# Tuning a minibinder against PreQ(1) synthase

The site considered here, on PreQ(1) synthase from Actinomycetota, poses a problem of mixed chemistry. Its strands carry nonpolar side chains among hydroxyls and amides, while the neighbouring loops and helical segments carry charges of both signs. Covering such a surface displaces water, and a binder has to repay whatever that costs.

Target sequence: MEKANQEPVLGRPDSTPTTQIDTFSTEGPVESVHFRSSELTAVCPVTNQPDFYTIDISYSPESICIETKSLKLFLRTFEGVGIFAEHLAPRIANHLGEAVLVPVKVTLEQQIRGGIITTVTSVSNN

Starting minibinder, 91 residues: MSLEERLREIAEVGKEEGKLDYEFESDENAFAWAFHFYYMGLLHGIKKYEEAYEMFKELYENSEELREKVKENYPVLYERLMARLEELEAQ

Folding the sequences together gives this model.
Amino acid sequence: MEKANQEPVLGRPDSTPTTQIDTFSTEGPVESVHFRSSELTAVCPVTNQPDFYTIDISYSPESICIETKSLKLFLRTFEGVGIFAEHLAPRIANHLGEAVLVPVKVTLEQQIRGGIITTVTSVSNN
Amino acid sequence: MSLEERLREIAEVGKEEGKLDYEFESDENAFAWAFHFYYMGLLHGIKKYEEAYEMFKELYENSEELREKVKENYPVLYERLMARLEELEAQ
């Protein structure tokens, strides 16, 4: 009998962007997990230009881990979305925190514009 | 055709390929979007914008003005882009 589930993205190549975060269980103690990616782009609401980000994500799992392909596809959902970095960071952190049920820290580093380096850090609400 | 006109053309092509729902308000916006389509293909392997990617690639390879414009506006991304191009050339 086939078990009902959401269509997971784990192990599927060339998947469509989605907000679903797949998770898997730890099989031993994991003190911390850190992801770093430069595959995050959104749109500046003021200038209507792409904003390019490097994102750092960290958390200390209790029993649940984020699956990385689903994370990659989730980050791609912001392509073309008008949003300030100061709103984007907490949106990502909170979404991930809801998936793993522990605090998630997100740091965004925005491409330099006019010599100012913009970095935004947010920790998910519990 | 001026650089700005070529970049606007590339931006329109990528907009159609990506089915993106926005308007280009300036030559600066068109440049940023045209570069985005190239960057996503080159550094992240995104094939969604293939025609815009190839158009930008050809222009970038043949225009010192465009290469300088990218370096001036996106210096961190420029360094990543040039490193990636060197890797591909070595293959």

All structures and binding outcomes here are computed rather than measured. Each design is made from the current lead and compared with it. The first lead is the starting sequence, which cannot be placed on the target with confidence.

## H44K

Against the current lead, H44K likely loses on binding. In the binder's second helix, a compact, mostly neutral ring gives way to a flexible, positively charged chain. Neither version has a reliable pose, so contacts cannot explain the loss. The histidine stays.

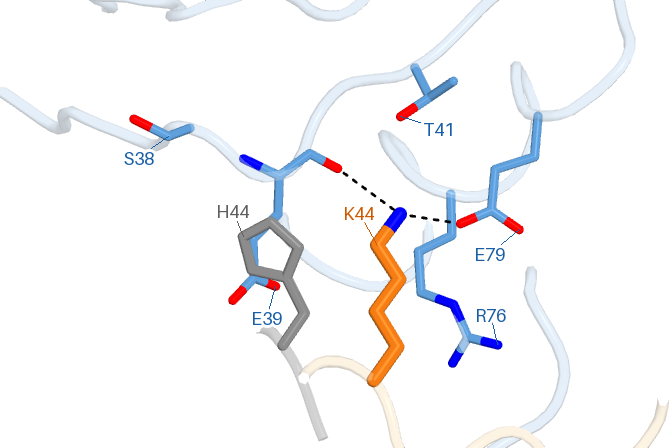
H44K near target S38, E39, T41, R76 and E79, with the old side chain in gray, the new one in orange and target residues in blue. Throughout, dashed lines are the polar contacts of just the one model drawn; only those that persist from model to model count as bonds in the text.

## I46V/Y49M

The I46V/Y49M design is predicted to bind less strongly than the current lead and is set aside. Both mutations shrink binder loop residues, one removing a methyl group and the other an aromatic ring with its hydroxyl. With no dependable pose and both changes made together, neither can be singled out.

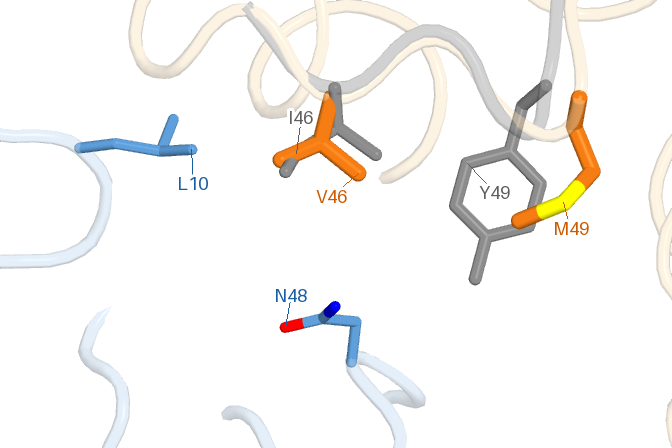
I46V/Y49M with target L10 and N48, the old binder laid onto the new pose.

## W33Y/H44N

Compared with the current lead, the binder carrying W33Y/H44N shows a predicted loss of affinity. Both second-helix positions keep a group that can hydrogen bond, but with a different size and shape. The binding geometry remains unresolved, and the pair is dropped.

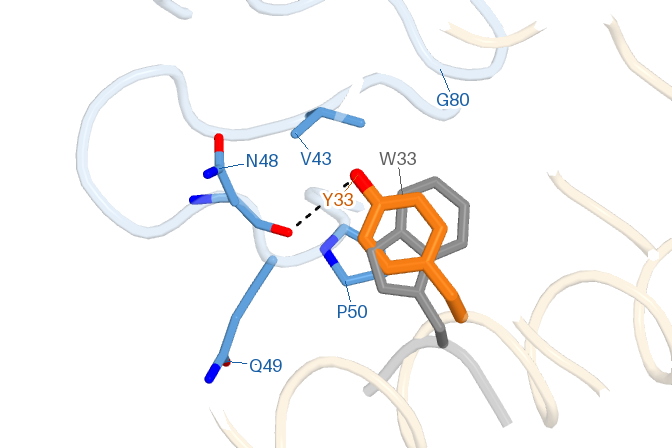
W33Y with target V43, N48, Q49, P50 and G80.

## E28R/R80Q

E28R/R80Q likely ties with the current lead on binding. It reverses a charge in the binder's second helix and removes one in the fifth. Without a trustworthy pose, two neutral mutations cannot be told from two that cancel. The lead is unchanged.

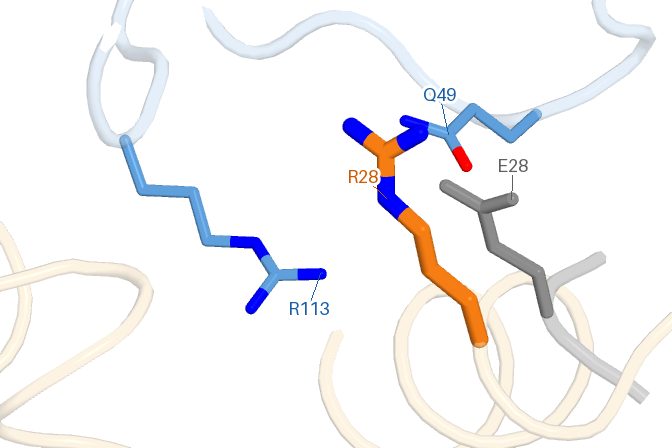
E28R with target Q49 and R113.

## W33P/L77Y

The W33P/L77Y design is expected to bind more weakly than the current lead and is not kept. Proline lacks a backbone amide hydrogen and may disturb the binder's second helix, while tyrosine adds bulk to the fifth. Either could matter, and no reliable contacts are available to decide.

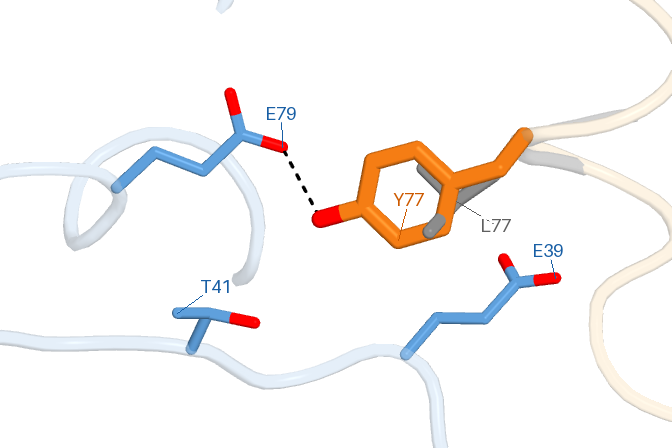
L77Y with target E39, T41 and E79, the old binder laid onto the new pose.

## W33F/K48N

Relative to the current lead, W33F/K48N shows a drop in computed affinity. The binder's second helix keeps an aromatic ring but loses the indole NH, and a loop loses a positive charge. Placement on the target is still uncertain, leaving the cause open. Neither mutation is retained.

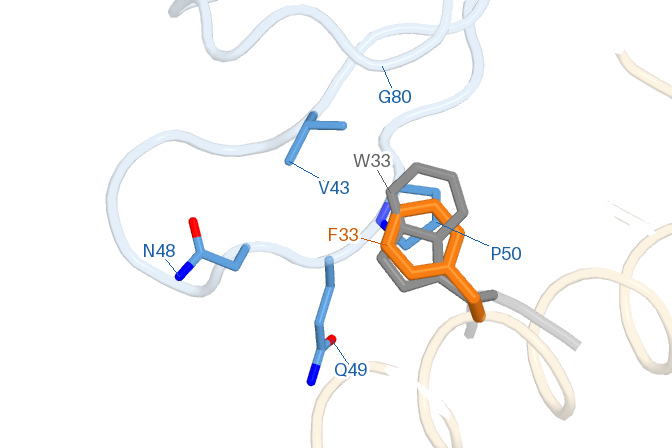
W33F with target V43, N48, Q49, P50 and G80.

## F35T

Against the current lead, F35T likely loses on binding. Threonine is smaller than phenylalanine and less suited to a helix, so it may weaken the binder's fold around the second helix. That is an inference from chemistry alone, since neither pose is dependable. The starting sequence remains the lead.

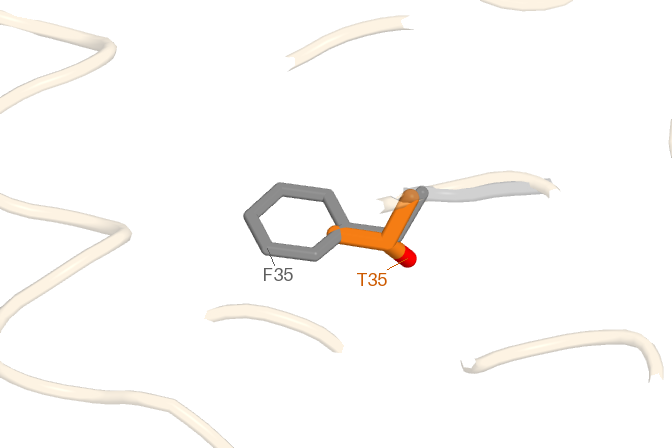
F35T, the old binder laid onto the new pose, with no target residue close enough to draw.

## D21K/H36A

The D21K/H36A design is predicted to bind far more strongly than the current lead, and it takes over. The binder now has a well-defined pose, in which A36 on its second helix rests against target P50 and F52. Its loop residue K21 makes no lasting contact with the target.

A methyl group plausibly fits these nonpolar rings better than a larger, more polar histidine, letting the helix approach. The charge reversal at position 21 could also help indirectly, so the credit belongs to the pair.

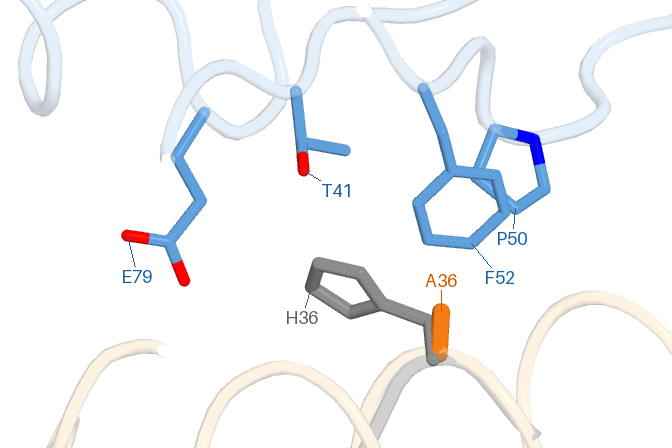
H36A with target T41, P50, F52 and E79.

## M40K

Compared with the current lead, the binder carrying M40K shows a predicted gain in affinity. Methionine at this second-helix position lies against target T41. Lysine keeps that contact and also reaches target E79, forming a salt bridge. Its hydrocarbon stem apparently does the methionine's job while its charged tip adds an interaction. M40K is carried forward.

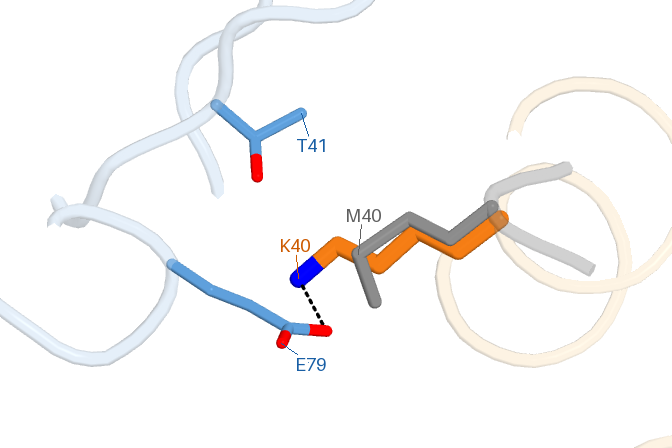
M40K with target T41 and E79.

## N29V/W33M

N29V/W33M likely loses heavily to the current lead on binding. In the lead's second helix, N29 hydrogen bonds to target Q49 and the backbone of target T47. Binder W33 covers target V43, Q49 and P50 and hydrogen bonds to the backbone of target N48.

Neither new side chain can donate a hydrogen bond, and methionine lacks the broad face of an indole. Either loss might explain why this design has no reliable pose. Both mutations are discarded.

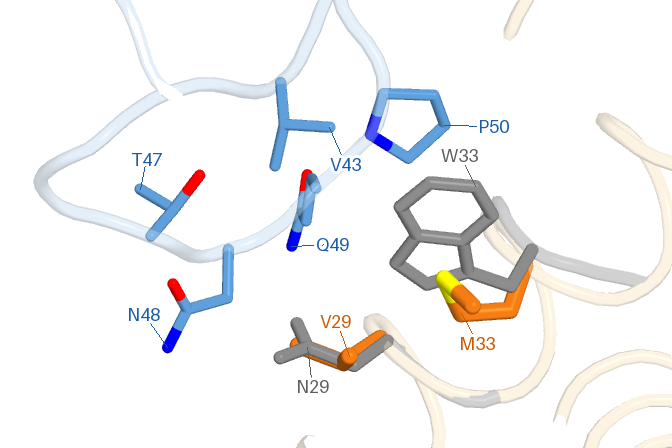
N29V/W33M laid onto the earlier design's pose, with target V43, T47, N48, Q49 and P50.

## L77F

The L77F design is computed to bind much less strongly than the current lead. L77, in the binder's fifth helix, nestles against target F52 and Q111, whereas the phenylalanine version cannot be placed with confidence. Both side chains are nonpolar, which suggests that the larger, rigid ring is a poor fit in shape. Leucine stays.

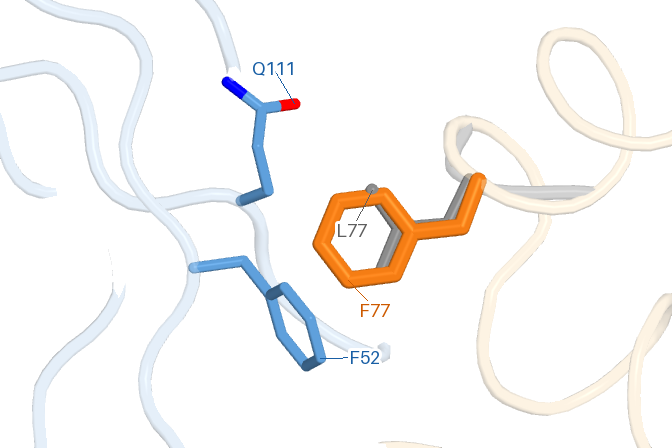
L77F laid onto the earlier design's pose, with target F52 and Q111.

## E28D/I46N

Relative to the current lead, E28D/I46N shows a gain in modelled affinity, and both mutations are adopted. On the binder's second helix, E28 only grazes target Q49, but the shorter D28 hydrogen bonds to it and forms a salt bridge with target R113. In the binder loop, I46 hardly meets target R76 and E79, whereas N46 lies against the arginine and hydrogen bonds to the glutamate.

Binder R80 also gains a hydrogen bond to target Q111. Better polar pairing is a reasonable explanation, though each mutation's share is unknown.

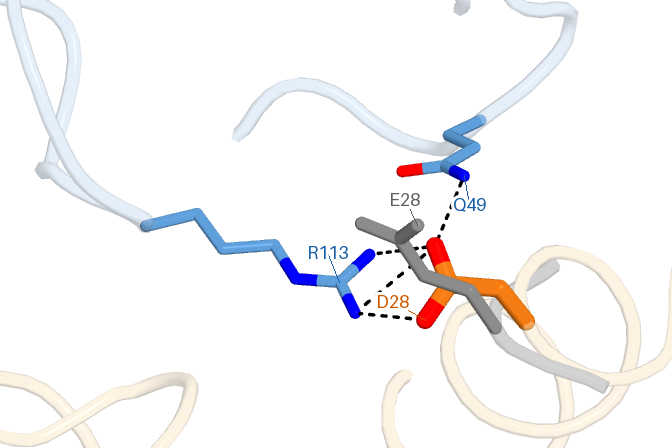
E28D with target Q49 and R113.

## E25S/K69L

Against the current lead, E25S/K69L likely wins on binding and becomes the new lead. Binder loop residue E25 brushes target N48, while S25 has no persistent contact. Position 69, in the binder's fourth helix, has none before or after.

The new contacts appear at binder Y22, which settles against target V43 and N48 and hydrogen bonds to the backbone of target G80. The mutations may therefore act indirectly, by helping that loop seat itself.

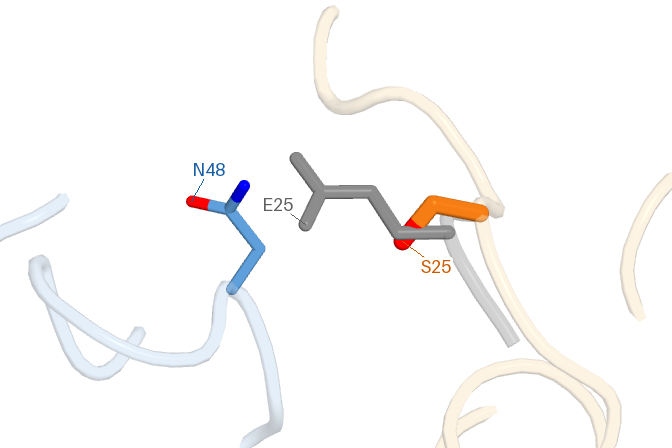
E25S with target N48.

## P75E

The P75E design is predicted to bind far more weakly than the current lead and is rejected. P75, in the binder's fifth helix, makes only glancing contact with target R113, yet the pose becomes uncertain without it. So slight a contact does not explain the loss. Proline's constrained backbone may help shape this part of the binder.

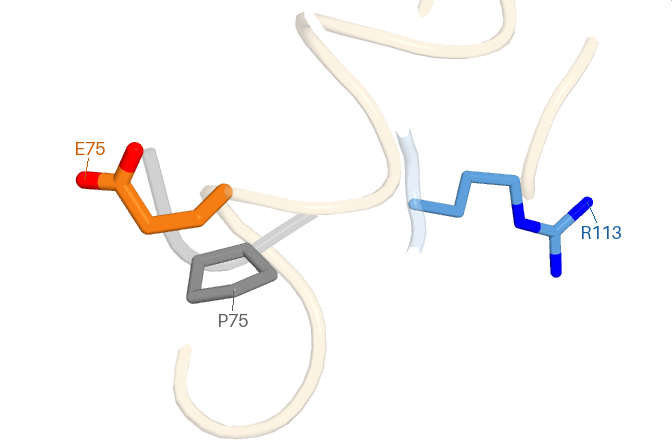
P75E laid onto the earlier design's pose, with target R113.

## D28K

Compared with the current lead, the binder carrying D28K shows a large predicted loss of affinity. The aspartate's hydrogen bond to target Q49 and salt bridge with target R113 disappear, and lysine merely skims Q49. Binder N73 also stops packing against R113. A regained contact between binder A36 and target F52 does not compensate, so D28 stays.

The charge reversal probably breaks a useful pairing. E28R/R80Q also put a positive charge here and tied, but its parent had no established pose or salt bridge to lose.

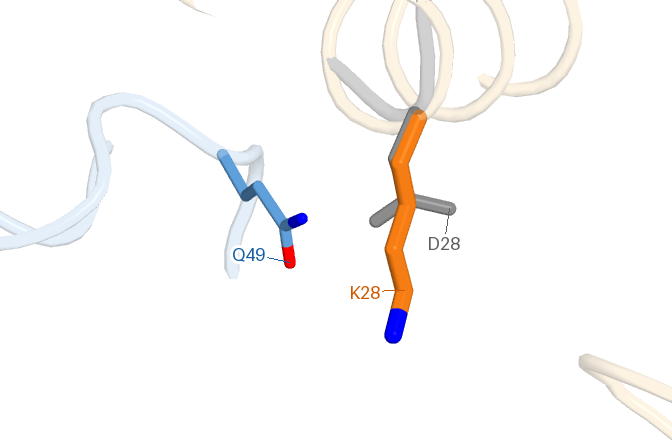
D28K with target Q49, the old binder laid onto the new pose.

## N46Q/K48R

N46Q/K48R likely loses to the current lead on binding by a wide margin and is not kept. In this binder loop, R48 preserves the salt bridge that K48 makes with target E79. Q46, however, gives up the asparagine's packing against target R76 and its hydrogen bond to E79. Binder Y22 also loses its hold on target V43, N48 and G80.

Both mutations conserve chemical type, so length and shape seem to matter here, although their effects are not separated.

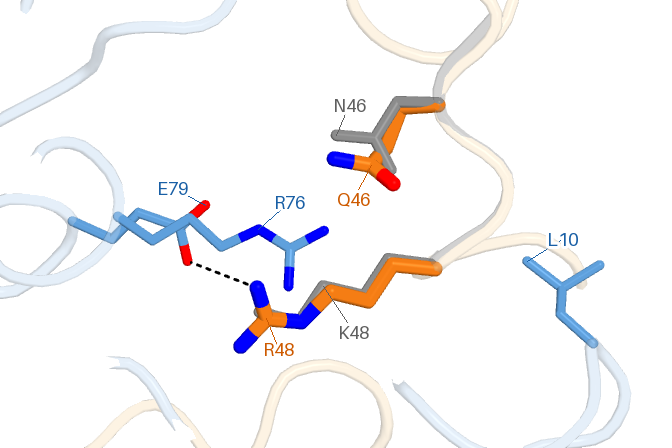
N46Q/K48R with target L10, R76 and E79, the old binder laid onto the new pose.

## A32E/Y49R

The A32E/Y49R design is expected to bind much less strongly than the current lead. In the lead, second-helix A32 sits against target Q49, and loop residue Y49 both leans on target E79 and hydrogen bonds to it. The mutant has no dependable pose. Glutamate may crowd the alanine's space, or arginine may fail to reproduce the tyrosine's fit despite its complementary charge. The pair is dropped.

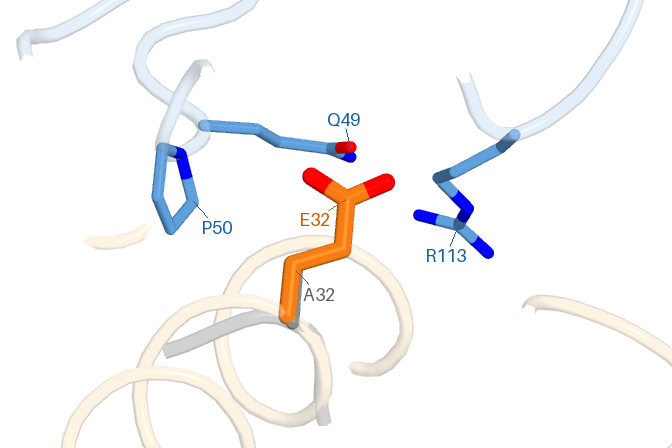
A32E laid onto the earlier design's pose, with target Q49, P50 and R113.

## K40S

Relative to the current lead, K40S shows a steep fall in computed affinity. Binder K40 lies along target T41, now hydrogen bonds to it as well, and forms the salt bridge with target E79. With serine, the binder can no longer be placed reliably. Methionine offers length without charge and serine offers neither, which suggests that this second-helix position benefits from both. Lysine stays.

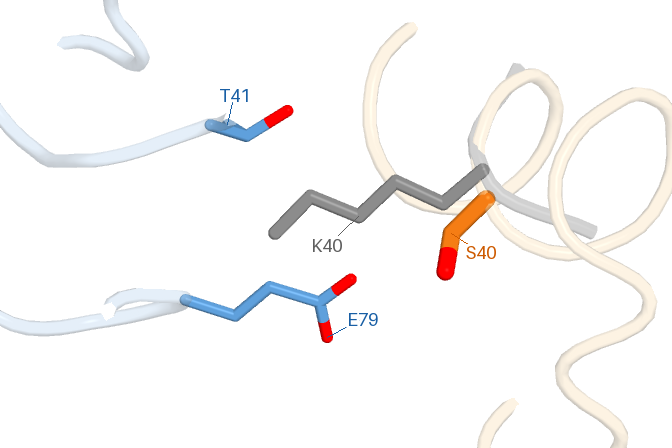
K40S with target T41 and E79.

## The final lead

The best design overall carries D21K/E25S/E28D/H36A/M40K/I46N/K69L. It is predicted to bind far more strongly than the starting sequence, and its interface is modelled with confidence.

Final sequence: MSLEERLREIAEVGKEEGKLKYEFSSDDNAFAWAFAFYYKGLLHGNKKYEEAYEMFKELYENSEELRELVKENYPVLYERLMARLEELEAQ

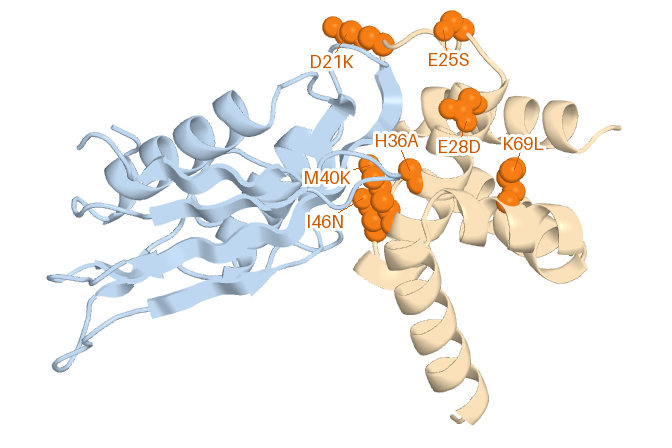
The whole final complex, with the target in pale blue, the binder in pale orange and side chains that differ from the start as orange spheres.

## What this target wants from a binder

The predictions favor a binder whose second helix combines small and aromatic side chains. Binder A32 and A36 fit against target Q49 and P50, respectively, while binder W33 spreads over target V43, Q49 and P50 and bonds to the target backbone. Target F52 is met by the binder's aromatic Y39 and, from the fifth helix, its aliphatic L77.

Around this patch, the predictions favor polar side chains with matching reach. A short acid at binder position 28 pairs with target R113 and Q49, and a short amide at 29 bonds to target Q49 and the T47 backbone. Target E79 engages the binder's lysines at 40 and 48, asparagine at 46 and tyrosine at 49.

Other modelled contacts complete the interface. Binder Y22 covers target V43 and N48 and bonds to the backbone of target G80 and G82. Binder H44 meets target S38, E39 and R76, while binder N73 and Y74 lie against target R113.

The single mutations argue against a positive charge replacing binder D28, threonine at 35, serine at 40, lysine at 44, glutamate replacing P75 and a phenyl ring at 77. Paired mutations suggest, less directly, avoiding bulk at 32 and 36, substitutes for W33 or Y49, and a longer amide at 46. Even where a mutation keeps the same chemistry, predicted binding at this site can depend strongly on side-chain length and shape.